A nanobody against a bacterial peptidase domain protein

The target is a peptidase domain protein from Pseudomonadota, and the sequence used here may be a single domain of it: MKHLILPFVCLLALPAAADSDQDRARDALARGEILPLSTILARIEADVAGRVIEVDYDEDDGRFIYEIEMLLFDGRLLELEIDAQTGVIIDSEYEDDD

The site consists mainly of strands and adjoining loops, where aliphatic side chains lie among many acidic ones. The binder is a nanobody of 122 residues, with this starting sequence: EVQLVESGGGVVQPGGSLRLSCAASGFTISKRNIYWYRQAAGIERELIASITTSGIATYVDSVKGRFTISRDNSENTMYLQMNSLRAEDTGLYYCASTPPGFRGFSGKITYWGQGTLVTVSS

Predicted starting complex, target first:
Amino acid sequence: MKHLILPFVCLLALPAAADSDQDRARDALARGEILPLSTILARIEADVAGRVIEVDYDEDDGRFIYEIEMLLFDGRLLELEIDAQTGVIIDSEYEDDD
Amino acid sequence: EVQLVESGGGVVQPGGSLRLSCAASGFTISKRNIYWYRQAAGIERELIASITTSGIATYVDSVKGRFTISRDNSENTMYLQMNSLRAEDTGLYYCASTPPGFRGFSGKITYWGQGTLVTVSS
């Protein structure tokens, strides 16, 4: 009776997937497949008038993507998706500022 | 029907210039992220430049400072101005876009042009 409850709950704790993405980023950087995050951040702040406030990493269909949130100097929030291999900004969206 | 058609490729000498065009039909080019890729012989297609719907243009290091994206909304056409061309710039150049209403990148590029060939040779 007691052993059926615990294994199901542990199997559904998906923090391993988030840790896997971070491990993939570290491994990709070590293999030279992506640019260092510090390089990407420096370029973004040179090209976009604001400061980086949040960084996430994601892989989608074998592509390496940094997801970055910026606080623009004019007070707006800008969300970016960046190809981690090249540093190219591949998507951008302003957040609502009600 | 959504189409992207590249043109403007050709043969140039090192140090020369070309302007590629990416003409869009079936959608408004400024309302989607548009990407430039190139493919050299024997290697996979590589992303070299983009312009987002917010108007932000970015470039890979190998072309930054030499290539410039511009846009003519009246002709629904985007341009890639390529200056100071080098032998390693030789390849087939494609423009590409995401589907309508989709903003994410990755494996969601579903519209590709047929490519225009750029040959840089002496």

Numbering is sequential along each chain and follows no antibody scheme. At the outset, the nanobody's three binding loops, CDR1, CDR2 and CDR3, and part of its framework gather around the target stretch from Val88 to Glu93. All structures and binding changes are computed, not measured, and come from a model that evaluates predicted interfaces. Each candidate carries one or two swaps in the binder and is compared with the parent, the best design up to that point.

1. Y35I+S50F is strongly disfavored by the calculation. In the parent, Tyr35 of CDR1 rests against target Ile90 and hydrogen-bonds to its backbone, while Ser50 of CDR2 bonds to the backbone of target Ile89. Neither new side chain can form such a bond. The candidate has no reliable modelled pose, and the damage cannot be assigned to either swap alone.

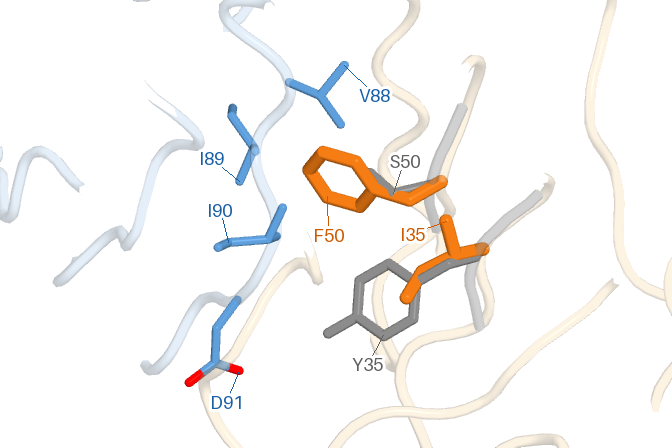
Y35I+S50F laid onto the parent's pose beside target Val88 to Asp91, with old side chains in gray, new ones in orange and target residues in blue. Here and below, any dashes link polar atoms that lie close in one sampled model; the description keeps to bonds found in a majority of the models.

2. With S54T, predicted affinity increases. This CDR2 residue keeps its hydrogen bond to target Ser92 and now also lies against Ser92, Glu93 and Tyr94. Threonine retains the hydroxyl and adds a methyl group, and the extra packing apparently outweighs a lost contact between framework Leu47 and target Asp83. The candidate becomes the parent.

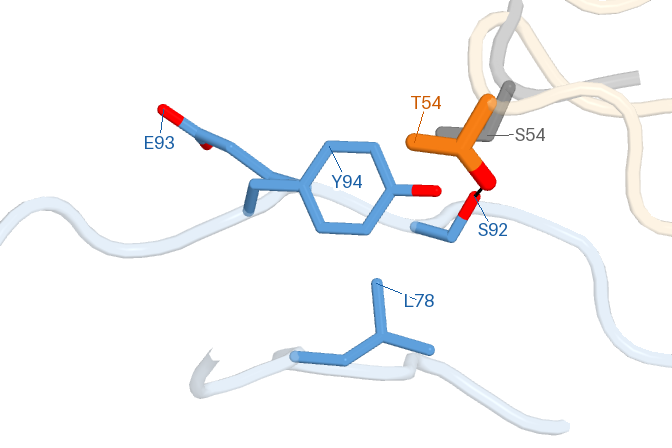
S54T with target Leu78, Ser92, Glu93 and Tyr94.

3. T52W is far inferior by the score. Thr52 of CDR2 fits against target Ile89, Asp91 and Ser92 and hydrogen-bonds to the last. With tryptophan, the model finds no convincing placement for the binder, which suggests that the rigid indole is too large for this space.

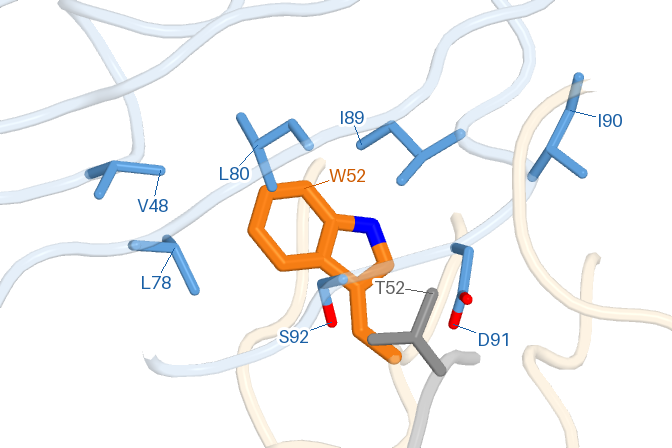
T52W among target Val48, Leu78, Leu80 and Ile89 to Ser92.

4. G104P is predicted to diminish binding greatly. Gly104 of CDR3 only grazes target Glu81, Ile90 and Asp91, so its contacts do not explain why the candidate lacks a dependable pose. Proline restricts the backbone and may, in this parent, impose a loop shape that fits poorly with the rest of the interface.

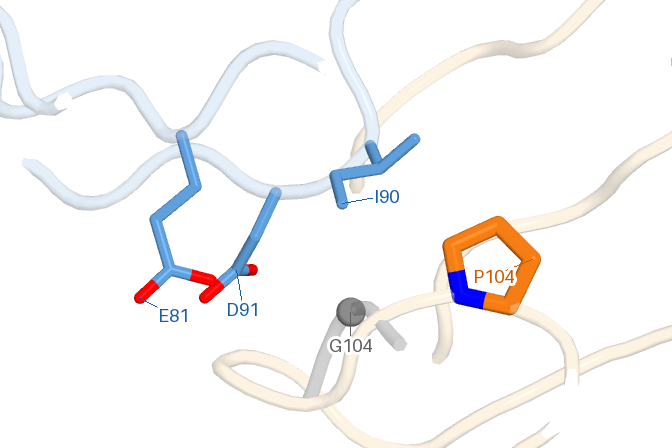
G104P laid onto the parent's pose near target Glu81, Ile90 and Asp91.

5. T58S+F105Y is favored by the calculation. In CDR2, Ser58 preserves the threonine's contacts with target Val88 and Ile89, including the bond to the Ile89 backbone. In CDR3, Tyr105 still lies against target Arg63 and Ile90, and its backbone makes a hydrogen bond to target Glu81 that the parent lacks. Binder Val60 gains contact with target Val88, while binder Thr52 loses target Ile89. Neither swap can be credited separately, and both are carried forward.

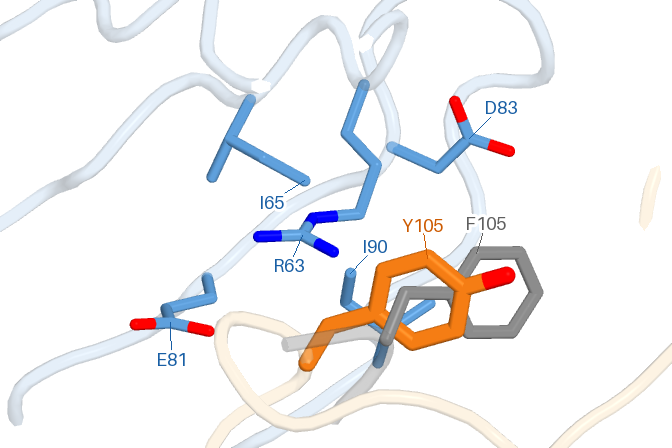
F105Y with target Arg63, Ile65, Glu81, Asp83 and Ile90.

6. With N33R, predicted affinity decreases sharply. Asn33 of CDR1 hydrogen-bonds to target Asp91 and to the backbone of target Ile90. Arginine meets Asp91 in a salt bridge but gives up the backbone bond. Although the charges are complementary, the long side chain probably fits poorly where a compact amide reaches both partners.

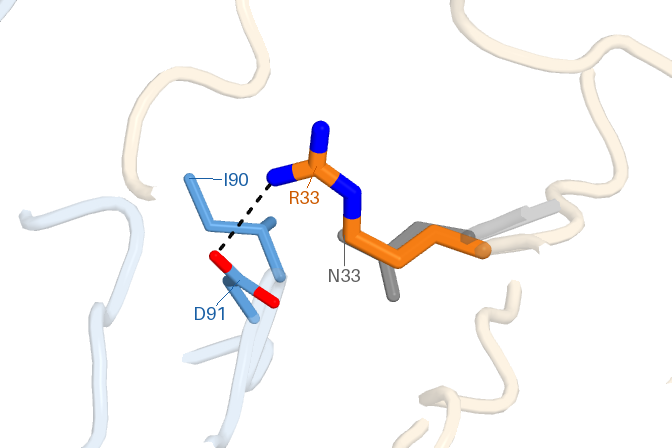
N33R beside target Ile90 and Asp91.

7. I34V leaves predicted affinity essentially unchanged. Neither side chain at this CDR1 position makes lasting contact with the target, and the loss of one carbon seems to be tolerated. Binder Arg103 picks up contact with target Glu93 to no evident benefit, and the parent is retained.

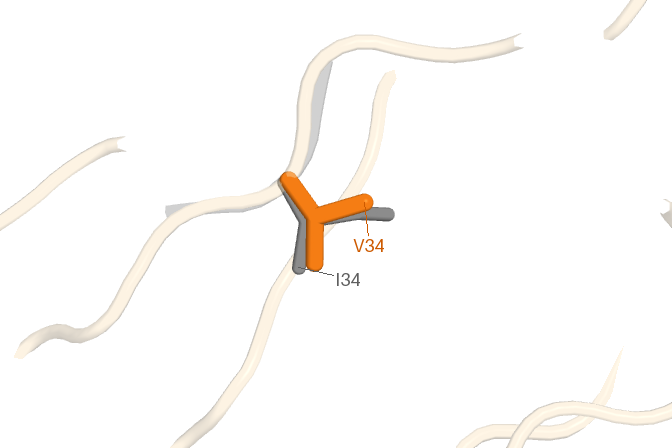
I34V, with no target residue near enough to be drawn.

8. S58V+Y59V is inferior by the score. In CDR2, Val58 still touches target Val88 and Ile89 but has no hydroxyl to bond to the Ile89 backbone. Binder position 59 only brushes target Val88 before and after. The missing bond is a plausible cause, although the candidate also loses the salt bridge from framework Lys64 to target Asp47 and the packing of binder Thr52 against target Ser92.

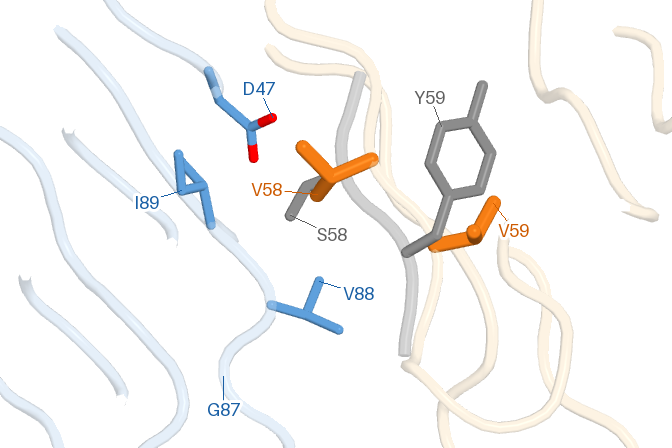
S58V+Y59V with target Asp47, Gly87, Val88 and Ile89.

9. S50Y+G104R is heavily disfavored by the calculation. In the parent, binder Ser50 bonds to the backbone of target Ile89, and the backbone of binder Gly104 bonds to target Asp91. Both small residues give way to large ones, and no trustworthy pose results. Crowding is a reasonable inference, though it could arise at either position.

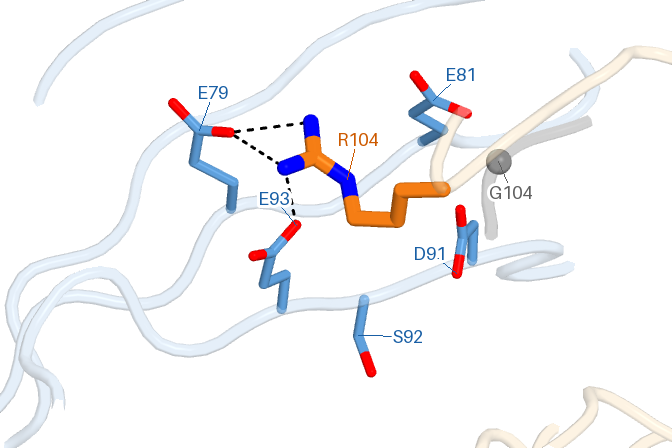
G104R near target Glu79, Glu81 and Asp91 to Glu93.

10. T52S+G107K is predicted to diminish binding. Binder Ser52 keeps the hydrogen bond to target Ser92 but, lacking the methyl group, no longer fits closely against target Asp91 and Ser92. Lys107 in CDR3 scarcely reaches target Arg63, like the glycine before it. The lost packing may be the cost, and a new salt bridge from binder Arg103 to target Glu79 does not rescue the pair.

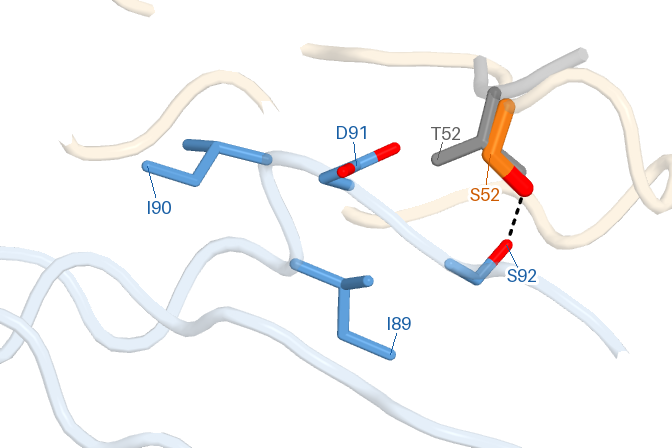
T52S with target Ile89, Ile90, Asp91 and Ser92.

11. G104A+S106N is about level with the parent by the score. CDR3 loses the hydrogen bonds from its backbone at position 104 to target Asp91 and at position 106 to target Arg63. Meanwhile, binder Arg103 settles against target Glu81 in a salt bridge. The loop seems able to trade one set of polar contacts for another, and neither swap is kept.

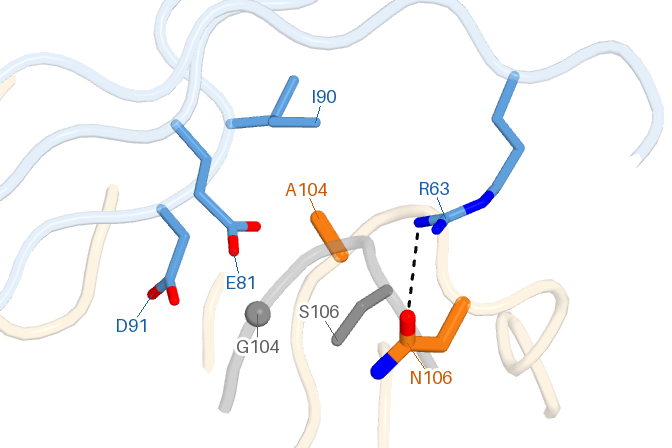
G104A+S106N with target Arg63, Glu81, Ile90 and Asp91.

12. For Y35K+G107E, predicted affinity decreases. Binder Lys35 still lies against target Ile90 but loses the tyrosine's bond to that residue's backbone. Binder Glu107 finds no stable partner and brings negative charge toward an acidic surface. Either change could be responsible, and gains elsewhere, including a bond from the backbone of binder Gly101 to target Asp91, do not compensate.

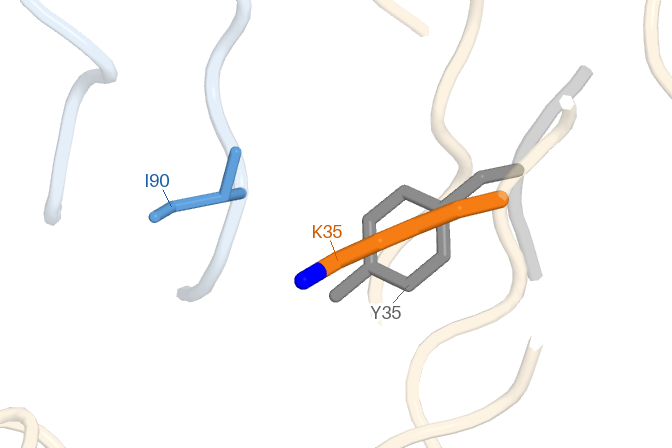
Y35K beside target Ile90.

13. Y59W+Y105L is neither favored nor disfavored by the calculation. Binder Trp59 stays at the margin of the site. Binder Leu105 gives up the ring's packing against target Arg63 and Ile90, along with the backbone bond to target Glu81. A new salt bridge from binder Arg103 to target Asp91 may offset these losses. The parent stands.

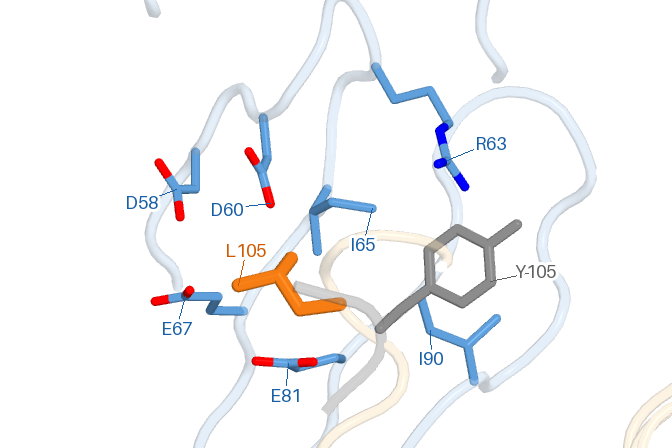
Y105L with target residues including Arg63, Ile65, Glu81 and Ile90.

14. N33G+Y105W is inferior to the parent by the score. Binder Trp105 reproduces the tyrosine's contacts with target Arg63, Glu81 and Ile90, whereas binder Gly33 has no side chain to bond to target Ile90 and Asp91. The contacts point to the missing amide, though the two swaps are not tested apart.

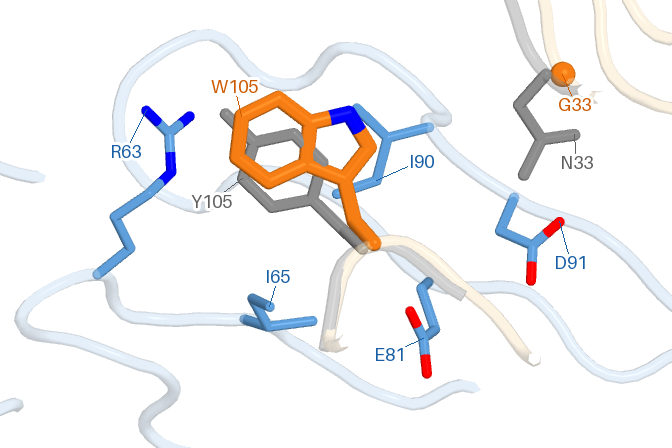
N33G+Y105W with target Arg63, Ile65, Glu81, Ile90 and Asp91.

15. N33D+S106Q is disfavored by the calculation. Binder Asp33 has nearly the shape of asparagine, but it loses the amide's hydrogen bonds and places a negative charge next to target Asp91. Binder Gln106 loses the backbone bond to target Arg63. Charge repulsion probably contributes, even though binder Arg103 gains a salt bridge with the same target aspartate.

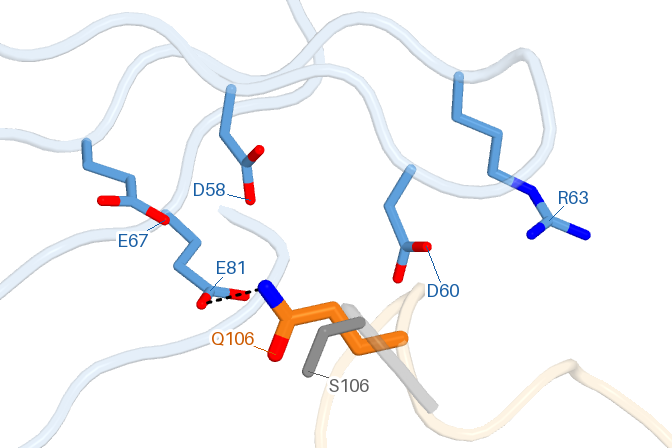
S106Q near target Asp58, Asp60, Arg63, Glu67 and Glu81.

16. T52L+G104P is predicted to boost binding. Binder Leu52 trades the hydrogen bond to target Ser92 for broader packing along target Ile89 to Ser92. Binder Pro104, which has no backbone NH to donate, loses the bond to target Asp91 and rests on target Ile90. The backbone of binder Gly101 now bonds to Asp91 instead, and binder Arg103 reaches target Asp58 and Asp60, although binder Asn33 loses its bond to the Ile90 backbone. The same proline fares very badly in candidate 4, so its effect appears to depend on Leu52, on the swaps inherited from candidate 5, or on both. The pair is carried forward.

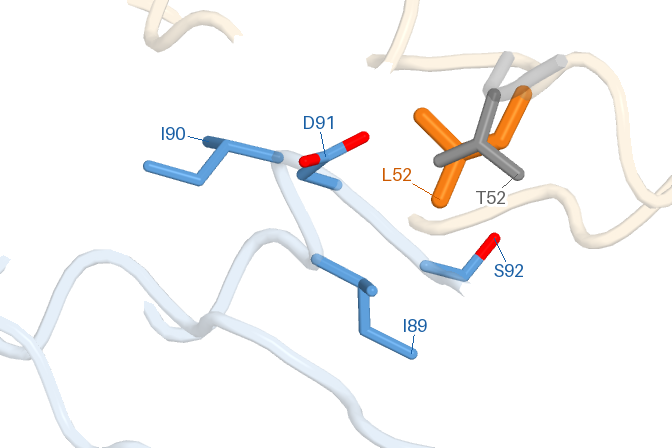
T52L with target Ile89, Ile90, Asp91 and Ser92.

17. With S50M+I56L, predicted affinity decreases steeply. Binder Met50 touches target Val88 and Ile90 but forfeits the bond to the Ile89 backbone, while Leu56 in CDR2 reaches target Val48. Binder Tyr35 loses its hold on target Ile90, and framework Leu47 parts from target Val88. These wider losses suggest that the longer side chain at position 50 pushes its neighbors off the target, though its effect is not isolated.

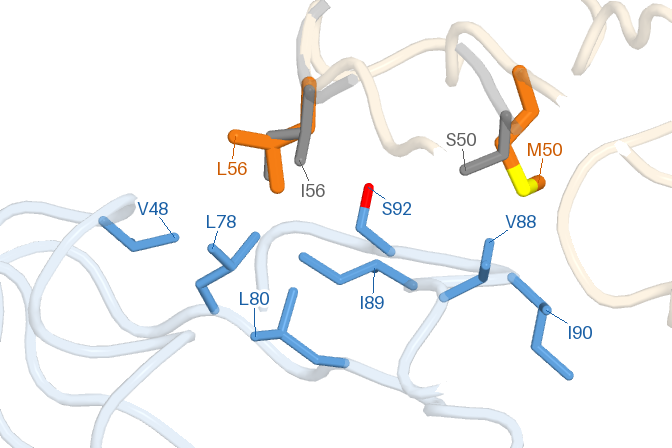
S50M+I56L with target residues including Val48, Val88, Ile89 and Ile90.

The best design overall is candidate 16, which carries T52L+S54T+T58S+G104P+F105Y. It is far superior to the starting nanobody by the score, and its interface is predicted with moderate confidence. Its sequence is: EVQLVESGGGVVQPGGSLRLSCAASGFTISKRNIYWYRQAAGIERELIASILTTGIASYVDSVKGRFTISRDNSENTMYLQMNSLRAEDTGLYYCASTPPGFRPYSGKITYWGQGTLVTVSS

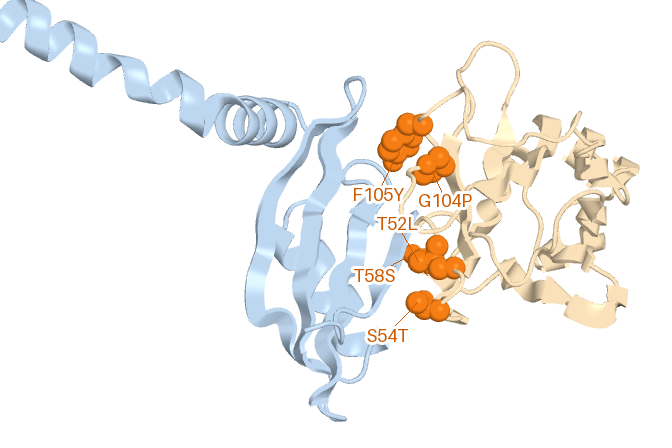
The whole final complex, with the target in pale blue, the binder in pale orange and the side chains that differ from the start as orange spheres.

Against this target, the predictions favor a binder that hydrogen-bonds to the exposed backbone of target Ile89 and Ile90 while covering the nonpolar side chains nearby. On the binder, that means tyrosine at 35 and small hydroxyl-bearing residues at 50 and 58, with a neutral asparagine at 33 facing target Asp91. Modest added bulk suits the rest of this stretch: threonine at binder position 54, and leucine at 52 when paired with proline at 104. In the framework, Leu47 and Val60 cover target Val88 and Thr86, while Asp61 and Lys64 pair with target Arg43 and Asp47.

CDR3 appears more adaptable. Its Arg103 finds varying partners among the target's acidic residues, and an aromatic ring at 105 covers target Arg63 and Ile90, although leucine there is tolerated in one pairing. The predictions argue against bulky residues at binder position 50, tryptophan at 52, a charge of either sign or a glycine at 33, and loss of the hydroxyl at 35 or 58. Several of these cautions rest on paired swaps, and proline at 104 is favored only in the company of other changes.